Side-chain replacements in a nanobody modelled against endoribonuclease YbeY

The starting design is a 125-residue nanobody (VHH) that sits on endoribonuclease YbeY from Candidatus Yonathbacteria mainly through its CDR3 loop. All structures and outcomes described here come from model predictions, not from experiments.

Target sequence: MPTSVPFLALKDAALGSNYDLSLVFIDPKESQHLNTVHRGKDKPANILSFPLSKTSGEIFIDLKTARGQAPDFEQEFENFIAFLFVHGLFHLKGFDHSAIMERKERALCKKFNIKLAS

Starting nanobody sequence: QVQLVETGGGLVQAGGSLRLSCAASGRTFSIYVIAWFRQAPGTEREFVALIDDDGDTNYADSVKGRFVISRDNDKNMAYLQMNSLKSEDTAIYYCGATRAYFPSFLRSRRLYPYWGQGTQVTVSS

Folding the sequences together gives this model.
């Protein structure tokens, strides 16, 4: 479990304290199932995010798949999970690309001492 | 790990065409999402196009209908066909790769740990 990641503080900073976020840790079978049902991709996903309303949403993180990918980014496991989570938060907020999202990600990661990919 | 090399950049008149190539070596090419990003002076690297491991494509609005991304997994190559070029397309074009575990967010450059050195495209009026 990524116990050093400040999930609630990150969520509050990105989405506000009134945003209702469901964060669930899943295994590769569950992430593959969700990925297949929602995206038609028959493979695991390291993170899936689903907005439910303007003030609520869900994030699912497959810790095993993410652990396997962290070395590609030359990052420690818990830092990589924090990176994924921040990215997922801004996707829930409605950012799906661009310099604006990247600036906001950089600012939030700097505030919480999360290392970005090199 | 995977190494990427871009080729095909150059000088072209507005309205013209260029084809960029991204050659990959190292790990098996077919497991990667391949994307093209570009960077003009004084700007952040911006998304242009991607092709995932299943062959599904996605394009930035600014290039949709003009650019076509493709891949040849047997040759470990990806291509960006750029048609109807405009002066606004002038930039260094970079090929990036990431393993196909990200279900979305693939337009963010931060999800690509592997990059080539870039190739310059200059569109003159």
């Amino acid at each position: 479990m990524p116990t050093s990641v400040p999930f609630l503080a990150l969520k509050d900073a990105a989405l506000g304290s009134n945003y209702d976020l469901s964060l669930v840790f899943i295994d590769p079978k569950e992430s593959q199932h969700l990925n297949t049902v929602h995206r038609g991709k028959d493979k695991p996903a390291n993170i899936l995010s689903f907005p439910l309303s303007k003030t609520s949403g869900e994030i699912f993180i497959d810790l095993k798949t993410a652990r396997g990918q962290a070395p590609d980014f030359e990052q420690e496991f818990e830092n990589f999970i924090a990176f994924l989570f921040v990215h997922g938060l801004f996707h829930l907020k409605g950012f799906d690309h661009s310099a604006i999202m990247e600036r906001k990600e950089r600012a939030l990661c700097k505030k919480f001492n999360i290392k970005l990919a090199s | 790990q995977v190494q990427l090399v871009e080729t095909g950049g150059g000088l072209v008149q507005a309205g013209g065409s260029l084809r960029l190539s991204c050659a990959a070596s190292g790990r098996t090419f077919s497991i990667y999402v391949i994307a093209w990003f570009r960077q003009a002076p004084g700007t952040e690297r911006e998304f242009v196009a991607l092709i995932d491991d299943d062959g599904d494509t996605n394009y930035a609005d600014s290039v949709k209908g003009r650019f076509v991304i493709s891949r040849d997994n047997d040759k470990n190559m990806a291509y960006l066909q750029m048609n109807s070029l405009k002066s606004e397309d002038t930039a260094i074009y970079y090929c990036g790769a990431t393993r196909a575990y990200f279900p979305s967010f693939l337009r963010s450059r931060r999800l690509y740990p592997y990059w080539g050195q870039g190739t310059q495209v200059t569109v003159s009026s």

Residues are numbered sequentially along each chain, without an antibody numbering scheme. In CDR3, Tyr101 forms a backbone hydrogen bond with target Asn46, Phe102 packs against target Phe73 and Leu84, and Phe105 lies against target His87 and His91. Charged pairs surround this core. The CDR2 aspartates meet target Lys41 and Lys43, binder Arg27 and Arg99 meet target Asp72, and binder Arg109 and Arg110 meet target Glu102 and Glu105, respectively. Each round is compared with the baseline, the best design up to that point.

1. D56E lengthens a CDR2 aspartate that forms a salt bridge with target Lys41. Predicted binding is unchanged, and the baseline stays. Glu56 keeps the bridge, suggesting that the flexible lysine accommodates either acid. Elsewhere, binder Arg99 loses its bridge to target Asp72 at no evident cost.

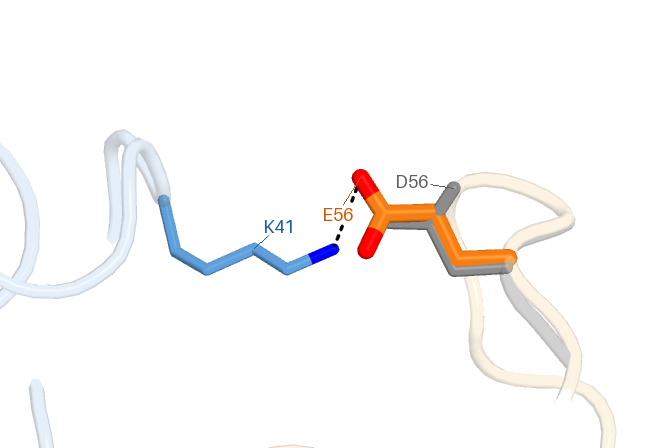
D56E beside target Lys41, with the old side chain in gray, the new one in orange and target residues in blue. Dashes in these pictures mark polar contacts in a single prediction; a bond that most other predictions lack is treated as absent in the text.

2. T98V exchanges a hydroxyl for a methyl group near the start of CDR3, where Thr98 only grazes target Gln69 and Phe73. The replacement is expected to hurt greatly and is dropped. No reliable binding arrangement emerges. Since the two side chains are similar in size, the hydroxyl may help organize the loop.

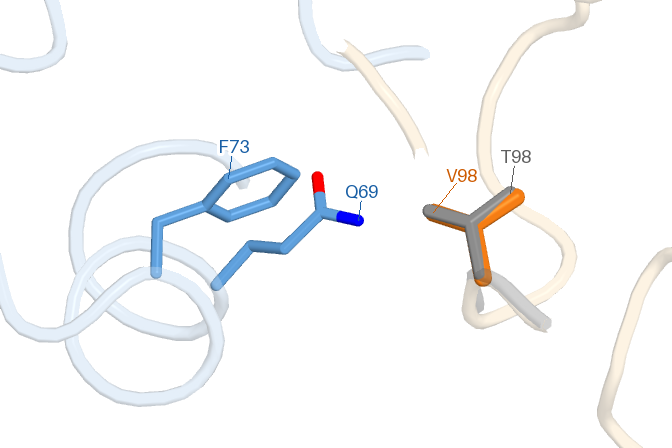
T98V overlaid on the earlier design's pose, with target Gln69 and Phe73.

3. F105L replaces the CDR3 ring that packs against target Ile47, His87 and His91. Predicted affinity holds about level, so Phe105 is retained. Leucine gives up Ile47 but still touches both histidines, which implies that this site needs no aromatic ring.

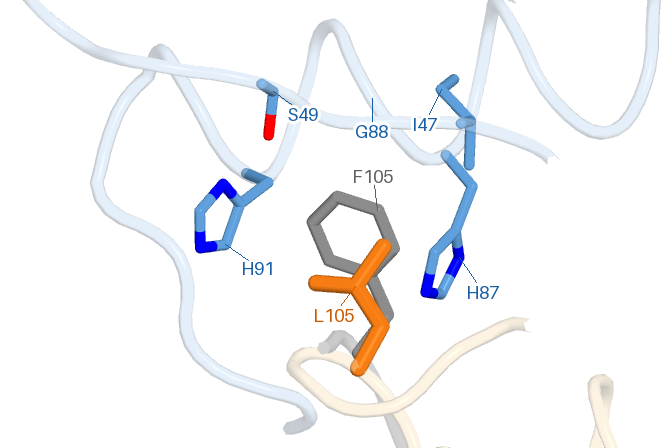
F105L with target Ile47, His87 and His91.

4. P113Y puts a large aromatic residue late in CDR3, where proline rests on target Asp72 and Phe73. The variant is far inferior by the score and is discarded. The model cannot place it with confidence. Proline probably fixes a bend in the loop while fitting a space too tight for tyrosine.

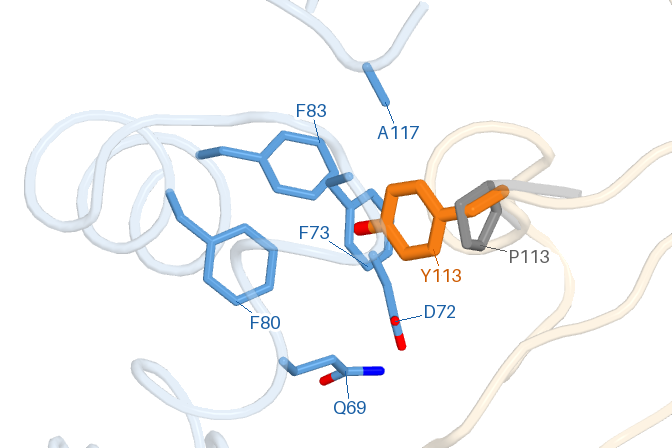
P113Y overlaid on the earlier design's pose, near target Asp72 and Phe73.

5. T98P returns to the threonine that brushes target Gln69 and Phe73. It is predicted to weaken binding severely, and Thr98 stays. Again there is no dependable pose. Valine and proline both lack the hydroxyl, consistent with a structural role for it, and proline also removes a backbone hydrogen-bond donor.

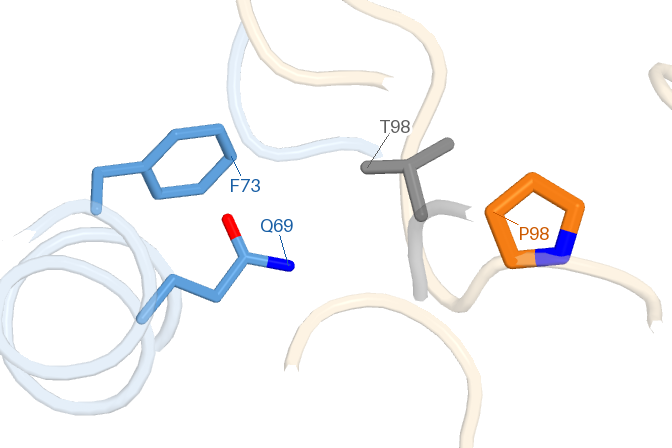
T98P with target Gln69 and Phe73.

6. P103D and S104D introduce adjacent acids into CDR3. Pro103 packs on target Arg39, Ala45 and Leu48, with a backbone hydrogen bond to Arg39, while Ser104 hardly reaches that arginine. Predicted binding is improved, and the pair enters the baseline. Asp103 adds a salt bridge to Arg39 and hydrogen bonds to target Ile47 and Ser49, and Asp104 hydrogen-bonds to target His87. Negative charge plausibly suits this region of arginine and histidines, although this round cannot divide the credit.

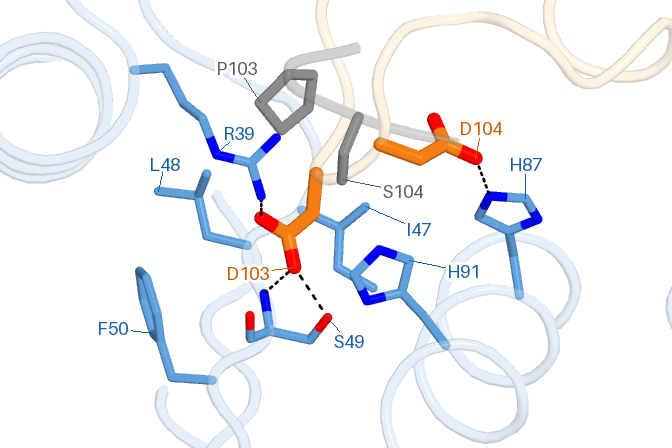
P103D and S104D with target Arg39, Ile47, Ser49 and His87.

7. A100L and P113M enlarge two CDR3 residues: Ala100, which touches target Gln69, and Pro113, which lies on target Asp72 and Phe73. Predicted affinity decreases sharply, and neither is kept. The complex has no well-defined pose. Losing the proline could be enough, as in round 4, but crowding at position 100 may contribute.

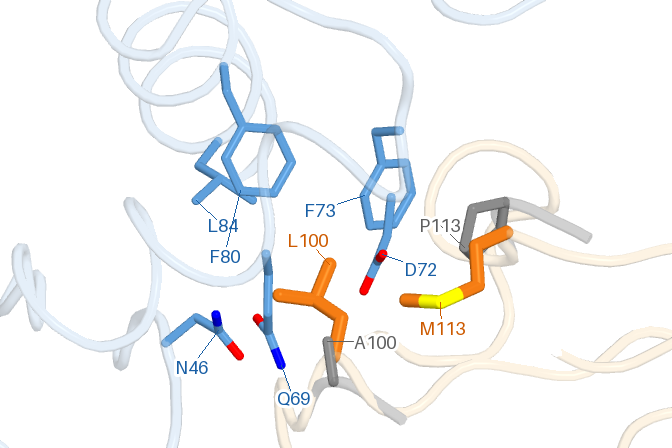
A100L and P113M near target Gln69, Asp72 and Phe73.

8. L111S and P113L alter the leucine that packs on target Phe83 and the proline against target Asp72 and Phe73. Together they are expected to hurt badly, leaving the baseline in place. The binder's position becomes uncertain. Three different substitutes for Pro113 now share this outcome, which points to the proline, though an effect of Ser111 cannot be excluded.

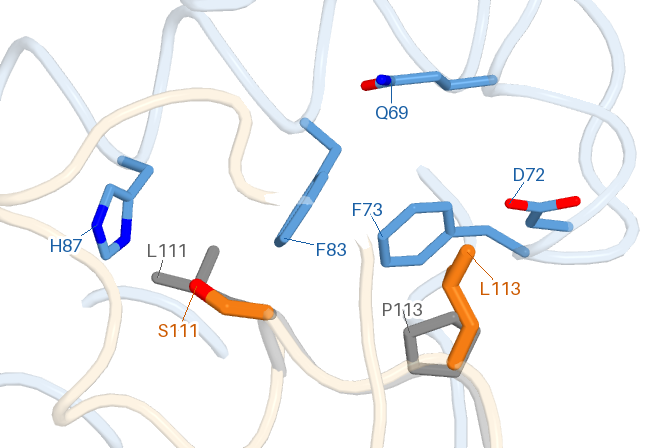
L111S and P113L overlaid on the earlier design's pose, with target Asp72, Phe73 and Phe83.

9. D103L and D104N neutralize both new acids, the first bonded to target Arg39, Ile47 and Ser49 and the second to target His87. Predicted binding is reduced, so the aspartates remain. Leu103 packs on target Lys41 instead, and Asn104 hydrogen-bonds to the Ser49 backbone. The loss of charge near Arg39 is a likely cause, possibly along with a poor fit for leucine.

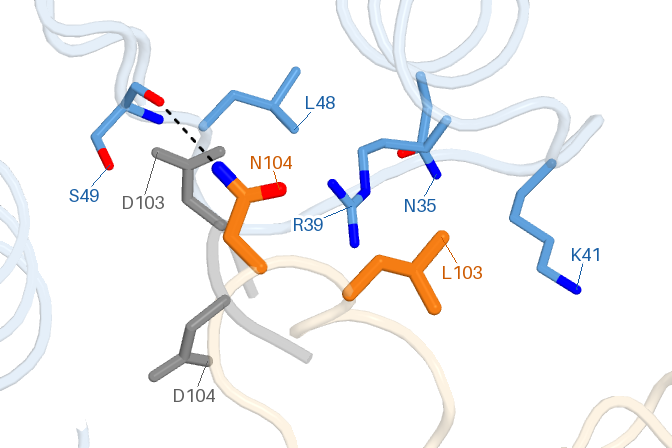
D103L and D104N near target Arg39, Lys41 and Ser49, with the old binder overlaid on the new pose.

10. D52F and R99L remove two salt bridges, from CDR2 to target Lys41 and from CDR3 to target Asp72. Predicted affinity is essentially the same, and the pair is not adopted. Phe52 packs on Lys41, Leu99 makes only marginal contact, and binder Asp54 loses its bridge to target Lys43. These bridges seem dispensable, perhaps because other binder residues pair with the same charges.

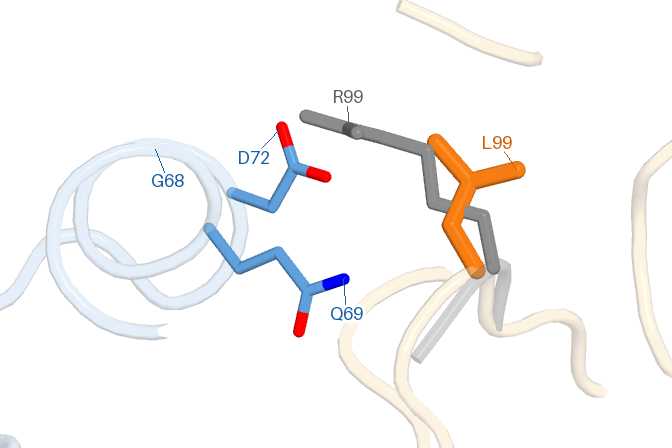
R99L with target Gly68, Gln69 and Asp72.

11. D103P restores the original proline in place of the aspartate that bonds to target Arg39, Ile47 and Ser49. This is predicted to strengthen binding and becomes the baseline. Pro103 again packs on target Arg39, Ala45 and Leu48, while Asp104 takes over the salt bridge. Binder Phe102 also reaches target Phe80, and binder Ser108 hydrogen-bonds to target His87. The design now differs from the start only by S104D, which isolates that replacement as beneficial. One acid apparently satisfies Arg39, leaving proline to shape the loop.

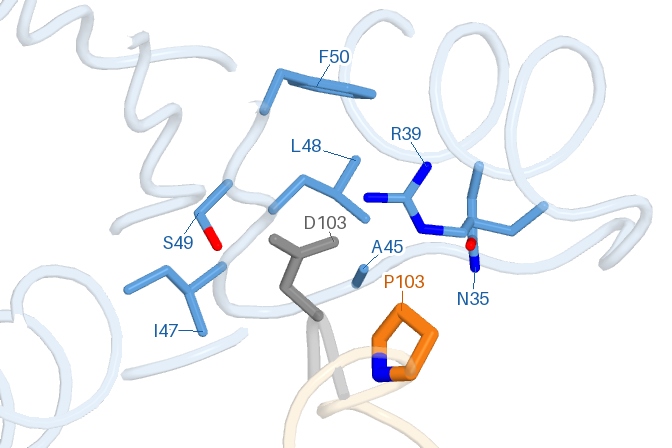
D103P with target Arg39, Ala45, Leu48 and Ser49.

12. A100Y enlarges the CDR3 alanine, which in this baseline only skims target Lys43 and Pro44. Predicted affinity decreases steeply, and alanine is kept. Tyr100 hydrogen-bonds to the backbone of target Gly68 and packs on Gln69, so its contacts do not explain the loss. Together with round 7, the result suggests that bulk here disturbs the seating of the loop.

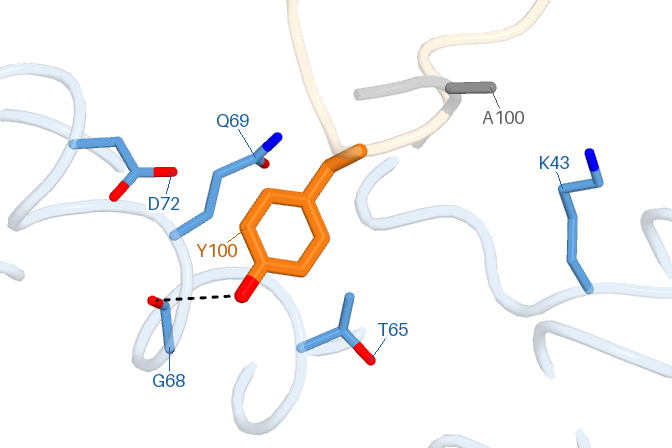
A100Y with target Lys43, Gly68 and Gln69.

13. R110Y and L111A change two CDR3 residues that both pack on target Phe83 and His87. Arg110 also touches target Leu116 and pairs with Glu105, close to the like-charged Arg106. The variant is about equal by the score, and the baseline stands. Tyr110 packs broadly and hydrogen-bonds to target Arg106, whereas Ala111 makes almost no contact and binder Arg109 loses its bridge to target Glu102. Added packing and reduced repulsion may offset the lost bridges.

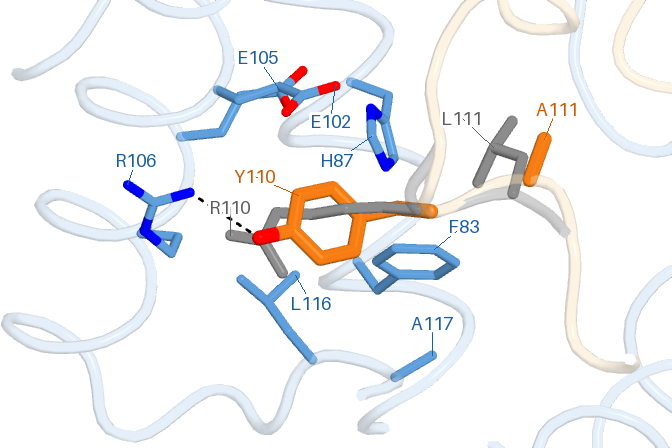
R110Y and L111A with target Phe83, His87, Glu105, Arg106 and Leu116.

14. D52E lengthens an acid paired with target Lys41, and F102Y adds a hydroxyl to the ring lying among target Asn46, Gln69, Phe73, Phe80 and Leu84. Predicted binding is unchanged, and neither is carried forward. Glu52 keeps its bridge, and Tyr102 keeps all those partners except Gln69. Both replacements appear to preserve the chemistry that matters.

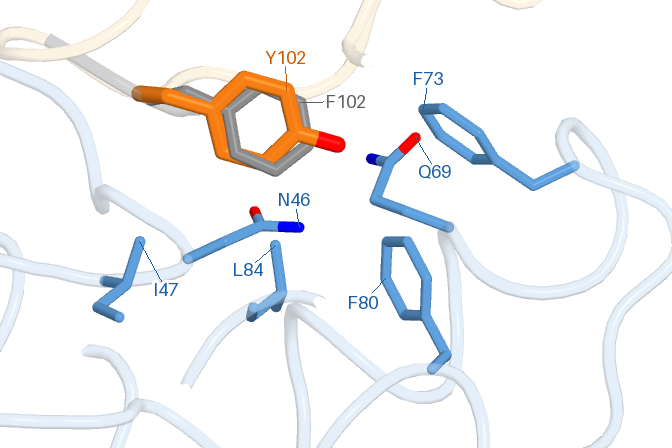
F102Y with target Asn46, Phe73, Phe80 and Leu84.

15. P103L replaces the proline nestled against target Arg39, Ala45 and Leu48. It is predicted to weaken binding, so Pro103 remains. Leucine touches Arg39 and Lys41 but leaves Ala45 and Leu48, and binder Ser108 and Arg110 lose contact with target His87. As in round 9, leucine turns toward Lys41, suggesting that this site prefers a compact residue.

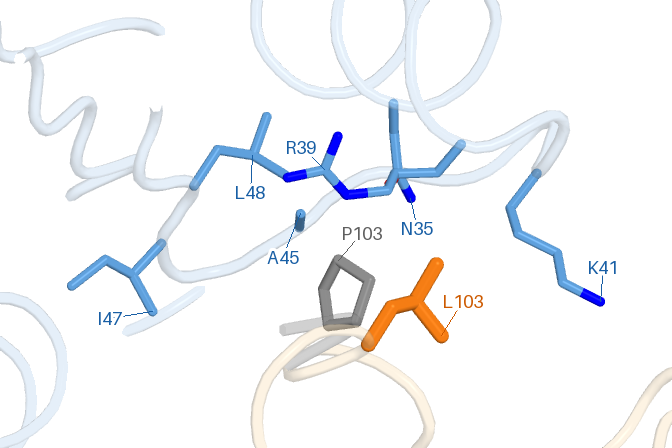
P103L with target Arg39, Lys41, Ala45 and Leu48.

16. F105G strips away the side chain packed on target Ile47, His87, Gly88 and His91, while R109Y replaces the arginine paired with target Glu102. The variant is inferior by the score and is set aside. Gly105 scarcely contacts the target. Tyr109 still packs on Glu102, and binder Arg110 picks up that salt bridge. Lost packing at position 105 is thus the likelier cause, though the two effects are not separated.

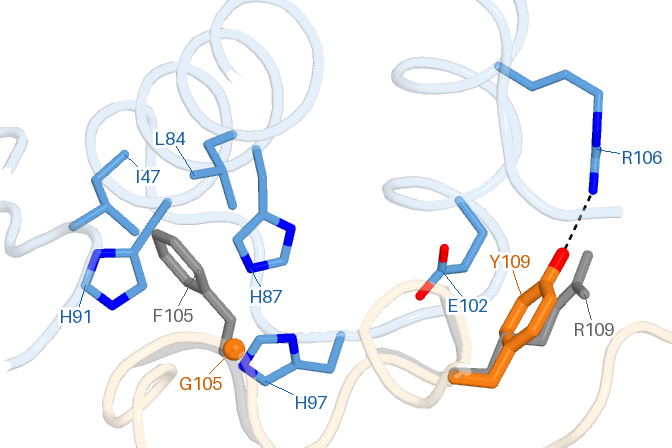
F105G and R109Y with target Ile47, His87, His91 and Glu102.

17. Y101L and L111A shrink two CDR3 side chains. Tyr101 packs on target Asn46, Thr65 and Gln69 and bonds to the Asn46 backbone, and Leu111 packs on target Phe83 and His87. Predicted affinity increases, and both join the baseline. Leu101 keeps the backbone bond and the packing on Thr65 and Gln69, while Ala111 only brushes target Phe73. Binder Phe105 loses contact with target His91. The contacts offer no clear reason for the gain. Smaller side chains may let the loop settle better, but neither replacement is tested alone.

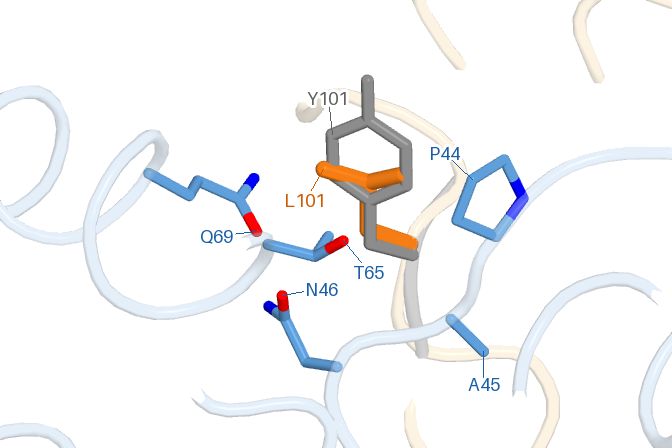
Y101L with target Asn46, Thr65 and Gln69.

18. R99G removes a side chain resting on target Gln69. D104N neutralizes the acid that pairs with target Arg39, bonds to the Ser49 backbone and packs on His91. The combination is expected to hurt greatly, and the baseline is kept. Asn104 hydrogen-bonds to Ser49 and His91 but has no salt bridge, and binder Leu101 and Phe102 both lose contact with Gln69. The missing charge probably matters, as in round 9. Leucine is tolerated at position 99 in round 10, but glycine may also loosen the loop.

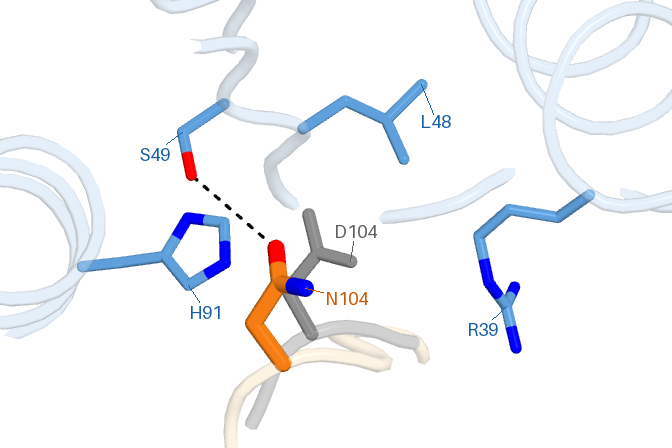
D104N with target Arg39, Ser49 and His91.

The best design is the baseline from round 17, carrying Y101L, S104D and L111A. It is far superior to the start by the score, and its interface is predicted with confidence.

Final nanobody sequence: QVQLVETGGGLVQAGGSLRLSCAASGRTFSIYVIAWFRQAPGTEREFVALIDDDGDTNYADSVKGRFVISRDNDKNMAYLQMNSLKSEDTAIYYCGATRALFPDFLRSRRAYPYWGQGTQVTVSS

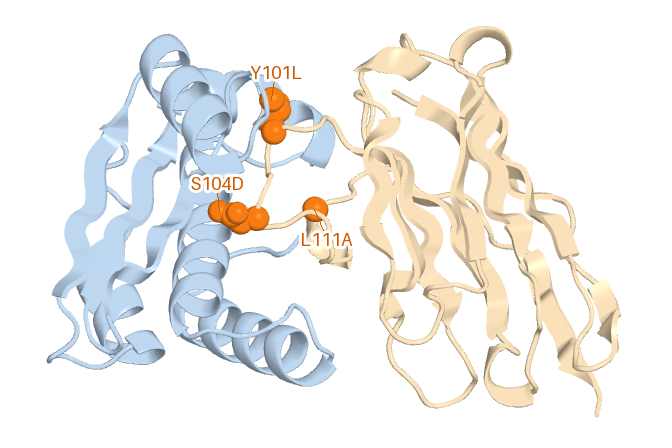
The final complex, with the target in pale blue, the binder in pale orange and the side chains that differ from the start as orange spheres.

Against this target, the predictions favor an interface carried by CDR3 positions 101 to 105. Position 101 bonds through its backbone to target Asn46, and leucine there is sufficient to cover Thr65 and Gln69. Position 102 suits an aromatic ring against target Phe73, Phe80 and Leu84. Position 103 does best with proline against target Ala45 and Leu48, position 104 with an aspartate near target Arg39, and position 105 with a sizeable hydrophobic residue against target His87. The outer charged positions facing target Lys41, Asp72 and Glu105 tolerate change, and position 111 can be as small as alanine.

The predictions argue against replacing binder Thr98 or Pro113, enlarging Ala100, placing leucine at 103 or neutralizing Asp104. Glycine at 99 or 105 is also suspect, although each is seen only in combination. Several of the largest predicted losses involve residues that touch the target lightly, so preserving the shape of the loop appears to matter as much as adding contacts.